The target was a DUF1579 domain-containing protein from Methylobacterium, and the sequence used may represent one domain of it. The site lay mostly across β-strands, with some neighbouring loop residues, and offered a mix of charged side chains, aromatic rings and glycines.

Target sequence: MSSIRERLQGRWRITETGTWDSDDLDLVEPAFIAFEPNGAGEFRFVAVVAGLDCAYSQTDVGFRFQGSDEGDEVFGEGWAEADGADTIHGEIAFWNGDETTFKARRWPRS

The binder was an antibody Fv, made of heavy and light variable domains, with this starting sequence: VH: QITLKESGPTLVKPTQTLTLTCSFSGFSLADNGVVSGWIRQPPGKALEWLALIRGAGLESHTTSLKTRLTISKDTSKNQVVLTMTNMDPVDTATYYCARRAVVVDNYQRYYDIWGQGTTVTVSS VL: ELVLTQPPSVSAAPGQKVTISCSGSSSNIGKYGVSWYQQLPGTAPKLLIYDNNKRPSGIPDRFSGSKSGTSATLGITGLQTGDEADYYCGTRDDNLSDVVFGGGTELTVL

Structure prediction before any mutation:
């Protein structure tokens, strides 16, 4: 079996969140979260752009993030786990108390 | 079988700092999705949520006690520690640790597994 | 400062049914799922119901939950003397970063 790090790496199209509807989710660009081989990553949804610092357990990935929301600094943490071969789900929590669940499907780069 | 167990002093004096430890058994705090929290209950009164800590260490606290509460965790010991400063007789309560769960689809939060609780009396 | 209001007490005879209400607002029950907790005398709370009407494994189906508007209801049928306990509702609130609990309802089985 591939490691959880190998299974979760790559780009994932965020299709749902518990807080934002789908039209707001893709305000600037199609929402996504990506986990890179070196433990870095990024996510984008609404107008938020963030870089990730990832840590893997046996079953999931956790991350801290820092980024921007239309020029305002944002930061926090989140996690994701496999929900199927090509789907993940998790949470994103911001320093100010905002938080949401999310679902995503695998979204290969062309 | 997952269990949580609180430990710490049962009597503290006013102004002292309370430190409570929650030990997890049958479940790992190393999983990044694990959120643990503390709830207290004064004698004869309702449950009061105090604080939580997330997988990477982000804390949240009830607003009224924010300056008095600190939460930390030690994943190697599978423990979460609550520290509460400047204890007062009104803080006399049973303190529970609990695991928070979430319903992903509708962002519900609830506490699915509770410790047995530890009673702390604050008295001179 | 209770955000969620419950009746202080309810009672019924063994074998009968009882309902316990939990009244909130559009910022909590009207928006988020409701959980219910049983606290037997001298013991810790135990989860009975989550997501309005779902039972964890091991909870008998004579415990049920429902939600309408900004109110939630716990139903208990076939009352037993072992059901004497305090019952708490809980939910998320927009203005708080935590689970808020109701004031509790003492059930007496006579």
């Amino acid at each position: 079996m591939s490691s959880i790090r190998e299974r979760l790496q790559g780009r994932w199209r965020i299709t749902e969140t518990g807080t934002w509807d789908s039209d707001d989710l893709d305000l600037v660009e199609p929402a996504f979260i990506a986990f890179e081989p070196n433990g870095a990553g990024e996510f984008r949804f609404v107008a938020v752009v963030a870089g990730l610092d990832c840590a893997y357990s046996q079953t999931d990935v956790g991350f801290r993030f820092q980024g921007s929301d239309e020029g305002d600094e944002v930061f926090g943490e989140g996690w994701a786990e496999a929900d199927g071969a090509d789907t993940i789900h998790g949470e994103i929590a911001f320093w100010n108390g905002d938080e949401t669940t999310f679902k995503a499907r695998r979204w290969p780069r062309s | 079988q997952i269990t949580l167990k609180e430990s710490g002093p049962t009597l503290v004096k006013p102004t002292q700092t309370l430190t409570l430890t929650c030990s997890f058994s049958g479940f790992s705090l190393a999983d990044n999705g694990v959120v643990s929290g503390w709830i207290r209950q004064p004698p004869g009164k309702a449950l009061e949520w105090l604080a939580l800590i997330r997988g990477a260490g982000l804390e949240s606290h009830t607003t009224s006690l924010k300056t008095r509460l600190t939460i930390s965790k030690d994943t190697s010991k599978n423990q979460v520690v609550l520290t509460m400063t400047n204890m007062d007789p009104v803080d006399t309560a049973t303190y529970y640790c609990a695991r928070r769960a979430v319903v992903v689809d509708n962002y519900q939060r609830y506490y699915d597994i509770w410790g047995q609780g530890t009673t702390v009396t604050v008295s001179s | 400062e209770l955000v969620l209001t419950q009746p202080p007490s309810v009672s019924a005879a063994p074998g009968q049914k009882v309902t316990i209400s939990c009244s909130g607002s559009s910022s909590n029950i009207g928006k988020y799922g409701v959980s219910w907790y049983q606290q037997l005398p001298g013991t810790a709370p135990k989860l009975l119901i989550y997501d309005n009407n779902k039972r964890p494994s091991g909870i008998p189906d004579r415990f049920s939950g429902s939600k309408s508007g900004t109110s939630a209801t716990l139903g208990i049928t076939g009352l037993q003397t072992g059901d004497e306990a305090d019952y708490y509702c809980g939910t998320r609130d927009d203005n708080l970063s935590d689970v808020v609990f109701g004031g509790g309802t003492e059930l007496t089985v006579l």

Numbering is sequential along each chain and does not follow an antibody scheme. Binder residues are labelled heavy or light. All structures and binding effects described here were predicted by computation, and none was measured in an experiment. Each candidate was built from and compared with the parent, meaning the best design up to that point.

## Candidate 1: heavy R54N + V103Y + V104I

Heavy R54N + V103Y + V104I ranked far worse than the starting design. In the parent, heavy R54 in CDR-H2 lay against target E77 and A93 and formed salt bridges with target E91 and E99. In CDR-H3, heavy V103 only grazed target T101, while heavy V104 rested on target H89, T101 and K103 and hydrogen-bonded to that threonine through its backbone.

The candidate could not be placed reliably on the target. Asparagine is short and neutral, so it cannot replace arginine's salt bridges, but any of the three replacements could have contributed.

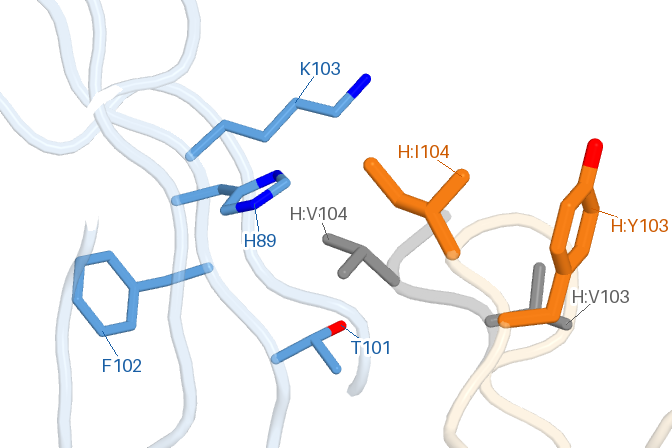
Heavy V104I and V103Y laid onto the parent's pose, with old side chains in gray, new ones in orange, and target H89, T101, F102 and K103 in blue. The close-ups each come from a single predicted structure, whose polar contacts are dashed; only those that persist from model to model count as bonds in the text.

## Candidate 2: heavy G33I

With heavy G33I in CDR-H1, predicted affinity was about the same, and the parent was kept. The glycine's backbone hydrogen bond to target D60 gave way to isoleucine packing against target D60 and W79. Elsewhere, heavy V102 shifted from target E91 to W79, heavy A56 stopped packing against target R64, and heavy V104 lost its backbone bond to target T101. The gains and losses appear to have cancelled.

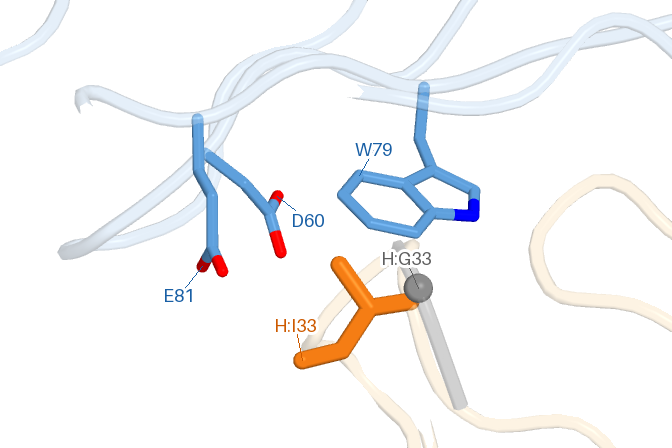
Heavy G33I beside target D60, W79 and E81.

## Candidate 3: heavy R54K

Predicted affinity fell sharply with heavy R54K. No dependable pose emerged to show what became of the arginine's contacts with target E77, E91, A93 and E99. Lysine keeps the positive charge, so charge alone seems to have been insufficient. Arginine's flat guanidinium group reaches farther and donates hydrogen bonds in several directions, which may suit a cluster of glutamates better than lysine's compact amine.

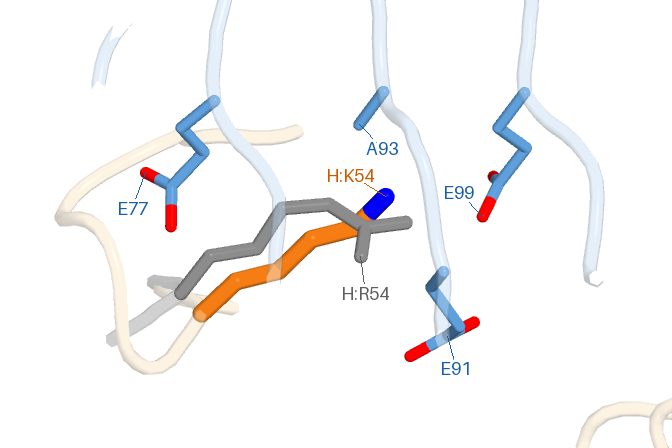
Heavy R54K laid onto the parent's pose among target E77, E91, A93 and E99.

## Candidate 4: heavy N32S

Heavy N32S in CDR-H1 made the modelled interaction weaker. The asparagine had lain along target D60, V61 and G62, hydrogen-bonding to target D60 and the backbone of target A55. Serine kept the bond from its own backbone to target D60 and found the backbone of target G62, but gave up the other contacts. Heavy R54 also lost its salt bridge to target E91. The smaller side chain probably covered too little of this patch.

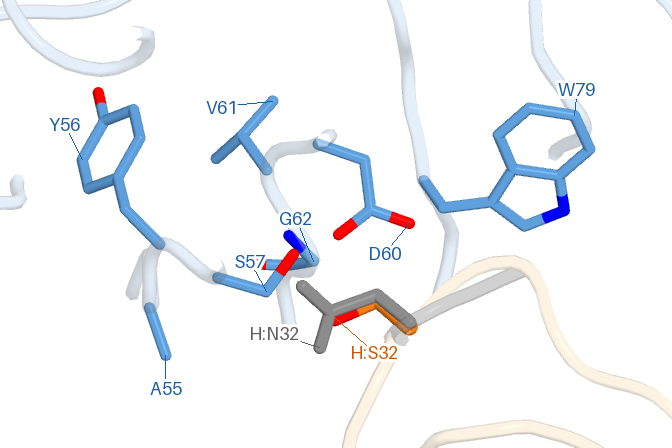
Heavy N32S with target A55, D60, V61, G62 and their neighbours.

## Candidate 5: heavy D31S + G55L + V104F

The combination heavy D31S + G55L + V104F ranked far lower than the parent. Heavy D31 in CDR-H1 had only skimmed target S57, T59 and D60. The other positions were more involved: heavy G55 in CDR-H2 made a backbone hydrogen bond to target E77, and heavy V104 sat against target H89, T101 and K103.

Extra bulk at those close contacts may have been hard to accommodate. However, the pose was uncertain, and the effects of the replacements could not be separated.

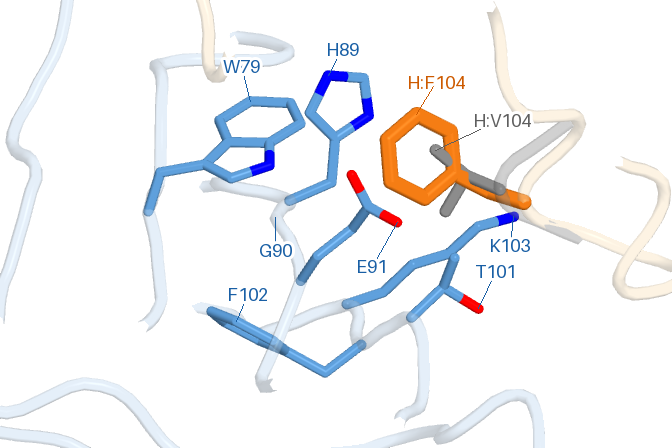
Heavy V104F with nearby target residues, including W79, H89, T101 and K103.

## Candidate 6: heavy R54F

Predicted affinity was far lower with heavy R54F, and the complex had no trustworthy pose. Phenylalanine offers a flat surface, as arginine does, but it has neither a charge nor side-chain hydrogen-bond donors for target E91 and E99. Taken with the lysine result, this suggested that the position needed arginine's shape and charge together.

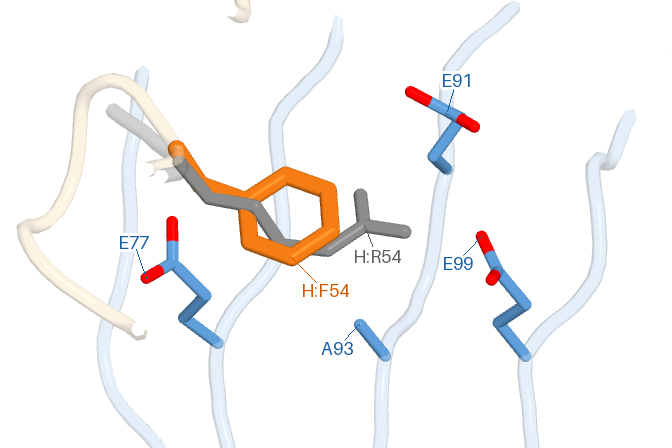
Heavy R54F superimposed on the parent's pose, with target E77, E91, A93 and E99.

## Candidate 7: heavy A56P + L58K + V104I

The modelled interaction got much weaker with heavy A56P + L58K + V104I. In the parent's CDR-H2, heavy A56 made backbone hydrogen bonds to target R64 and E77. Heavy L58 also bonded to target E77 through its backbone and leaned on target E77 and A93.

Proline removes a backbone NH, lysine puts a charge at a packing position, and isoleucine adds bulk near target H89 and T101. Any of these might have mattered, and there was no reliable pose to distinguish them. Heavy V104I was never tried alone, so its own effect remained unknown.

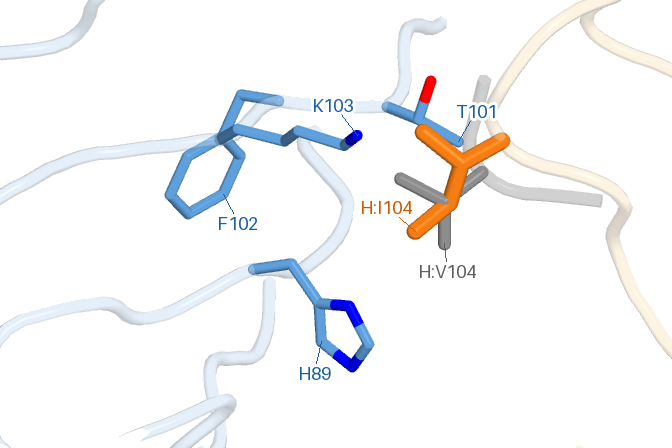
Heavy V104I laid onto the parent's pose beside target H89, T101, F102 and K103.

## Candidate 8: heavy R54F + G55H + A56H

Heavy R54F + G55H + A56H ranked far worse. These consecutive CDR-H2 residues had all contacted target E77, and with a ring at each position no convincing complex was predicted. Heavy R54F had already caused a large drop by itself, so the result said little about either histidine.

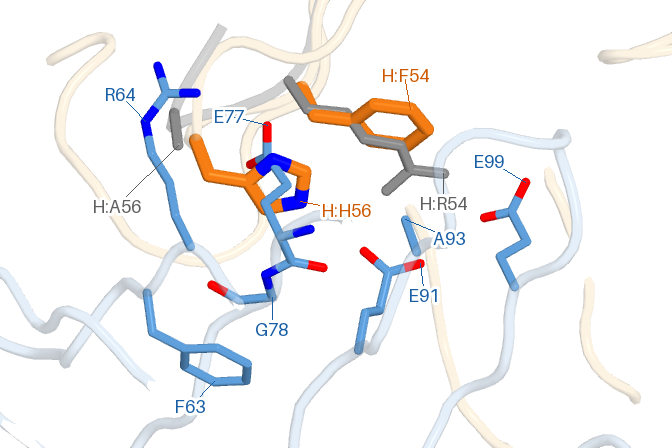
Heavy A56H and R54F overlaid on the parent's pose, with target residues including R64, E77, E91 and E99.

## Candidate 9: heavy G55P

With heavy G55P alone, predicted affinity fell steeply. The glycine's backbone hydrogen bond to target E77 disappeared, and proline hardly reached that residue. Heavy L58 gained contact with target G76, but heavy N32 lost its hydrogen bonds to target A55 and D60.

Proline cannot donate a backbone hydrogen bond, and it restricts the shapes a loop can take. The losses in CDR-H1 suggested that disturbing CDR-H2 also changed how its neighbour sat.

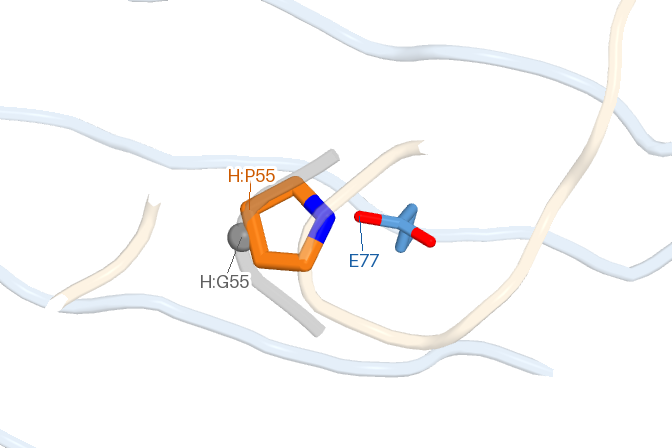
Heavy G55P next to target E77.

## Candidate 10: heavy N32Y

Predicted affinity rose with heavy N32Y, and this candidate became the parent. Tyrosine gave up the asparagine's side-chain hydrogen bonds but kept the backbone bond to target D60. It still lay on target D60, V61 and G62, and now extended over target A55, Y56 and S57.

A broad ring can fit closely against a stretch with small side chains. Since serine had lost packing and ranked lower, surface coverage seems to have mattered more here than the asparagine's particular hydrogen bonds.

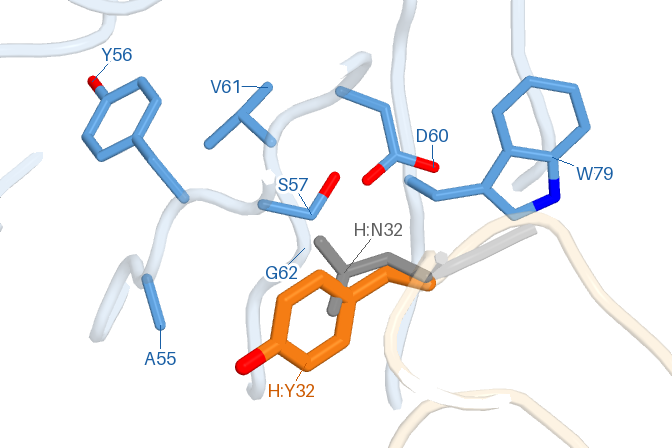
Heavy N32Y with target residues including A55, Y56, S57, D60, V61 and G62.

## Candidate 11: heavy A56L

Heavy A56L made the modelled interaction stronger and was carried forward alongside heavy N32Y. Leucine preserved the alanine's backbone bonds and packing with target R64 and E77 while reaching target G62 and F63. A glycine in a strand leaves room above it, which the longer side chain plausibly filled. In this model, light D98 in CDR-L3 also sat close to target E99, a potentially repulsive pairing of negative charges.

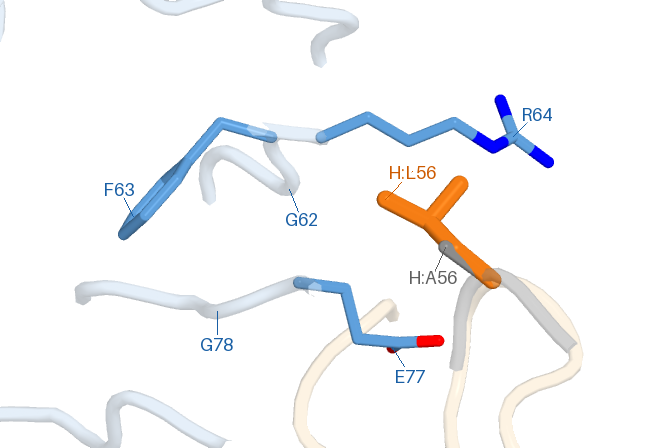
Heavy A56L with target G62, F63, R64, E77 and G78.

## Candidate 12: heavy D31T + heavy Y107D + light D98K

Heavy D31T + heavy Y107D + light D98K ranked higher, and all three replacements passed into the new parent. In the previous one, heavy D31 had hydrogen-bonded to target S57 and T59 but lay near the like charge of target D60. Threonine removed that charge and kept only glancing contact.

In CDR-H3, heavy Y107 had rested on target T17 and G18 and bonded to the former's backbone. Aspartate stayed against target G18 and hydrogen-bonded to the side chain and backbone of target T101.

Light D98K turned the like-charge pairing with target E99 into packing and a salt bridge, and added a hydrogen bond to the backbone of target G97. Light R92 also gained a salt bridge to target E99, while heavy R54 lost its bridge to target E91. Better charge matching was a reasonable explanation, although no single replacement could be credited.

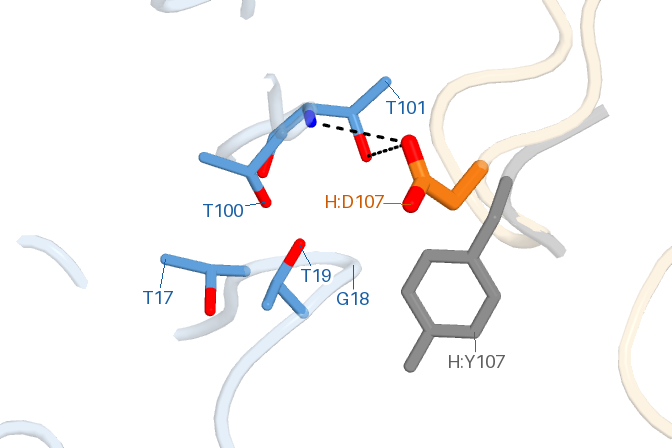
Heavy Y107D with target T17, G18, T19, T100 and T101.

## Candidate 13: heavy R54F + L56F + V102P

Predicted affinity was much lower with heavy R54F + L56F + V102P. Heavy F54 lay against target E77, A93 and E99, without the arginine's salt bridge. Heavy F56 covered the same residues as leucine but lost the backbone bond to target R64. Heavy V102 had touched target W79 and E91, whereas proline made no lasting contact.

Heavy V104 also came away from target T101, and light R92 lost its salt bridge to target E99. Given its earlier result, heavy R54F may explain much of the fall, but each replacement's share was unresolved.

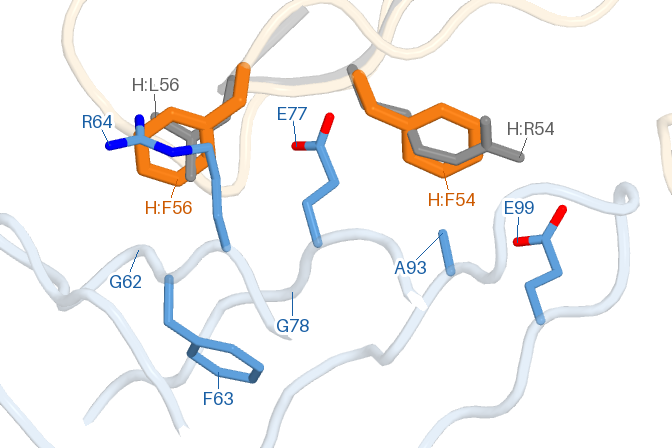
Heavy L56F and R54F with target residues including F63, R64, E77, A93 and E99.

## Candidate 14: heavy L56T

Heavy L56T ranked about level with the parent, so leucine stayed. Threonine retained the backbone bonds and packing with target R64 and E77. It no longer reached target G62 and F63, but its hydroxyl hydrogen-bonded to target R64 and E77. Polar contacts apparently made up for the lost packing, suggesting more than one way to use this position.

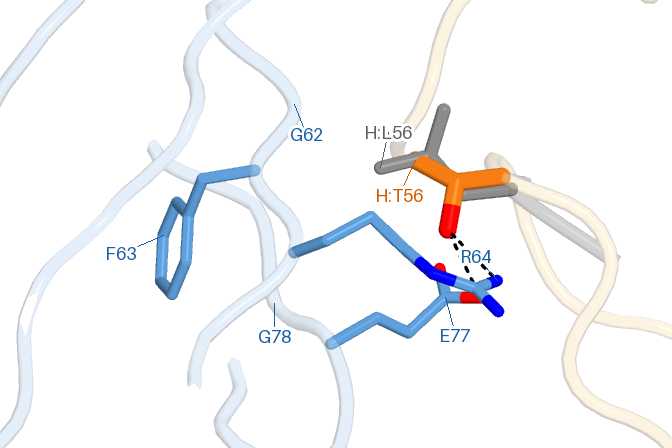
Heavy L56T near target G62, F63, R64, E77 and G78.

## Candidate 15: heavy D105Y

The modelled interaction was essentially unchanged by heavy D105Y in CDR-H3, and the replacement was not kept. Aspartate had formed a salt bridge with target K103, while tyrosine found no consistent partner. That bridge probably contributed little overall, as can happen when water competes for the charged groups.

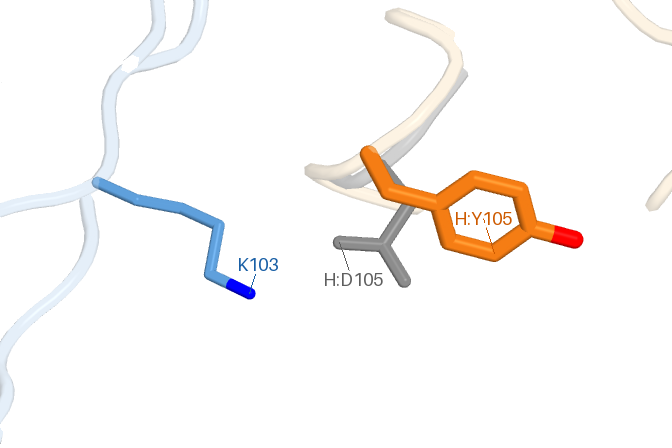
Heavy D105Y with target K103.

## The final design

The best design was candidate 12, carrying heavy D31T + N32Y + A56L + Y107D and light D98K. It ranked far better than the start, and its interface was predicted with confidence.

Final sequence: VH: QITLKESGPTLVKPTQTLTLTCSFSGFSLATYGVVSGWIRQPPGKALEWLALIRGLGLESHTTSLKTRLTISKDTSKNQVVLTMTNMDPVDTATYYCARRAVVVDNDQRYYDIWGQGTTVTVSS VL: ELVLTQPPSVSAAPGQKVTISCSGSSSNIGKYGVSWYQQLPGTAPKLLIYDNNKRPSGIPDRFSGSKSGTSATLGITGLQTGDEADYYCGTRDDNLSKVVFGGGTELTVL

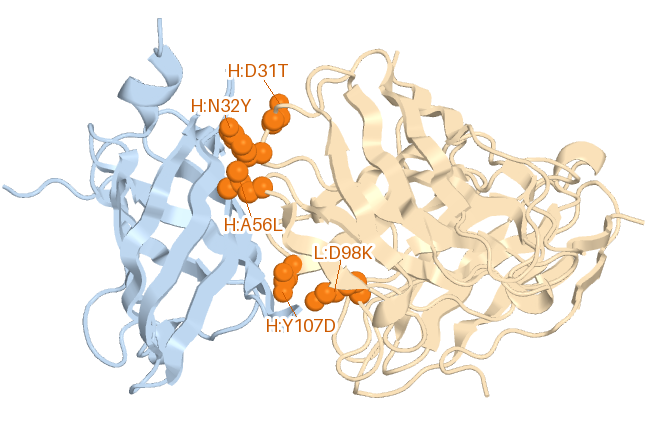
The whole final complex, with the target in pale blue, the binder in pale orange and the side chains that differ from the start as orange spheres.

## What the predictions favored

The predictions favored positive charge facing target E91 and E99, supplied by heavy R54, R100 and R109 together with light R92 and K98. At heavy position 54, arginine was preferred over everything tried, including lysine.

They also favored an intact CDR-H2 backbone, with heavy positions 55 to 58 hydrogen-bonding to target E77. Around target G62, a broad tyrosine ring suited heavy position 32, while heavy position 56 did about equally well with leucine's packing or threonine's hydrogen bonds. In CDR-H3, compact valines at heavy positions 102 and 104 lay against the strands and heavy D107 bonded to target T101, although none of these positions was tested alone. Heavy positions 33 and 105 each tolerated the larger residue tried.

The clearest things to avoid, by these predictions, were replacing heavy R54, putting proline at heavy position 55 and shrinking heavy position 32 to serine. More tentatively, they favored keeping acidic binder side chains away from target D60 and E99.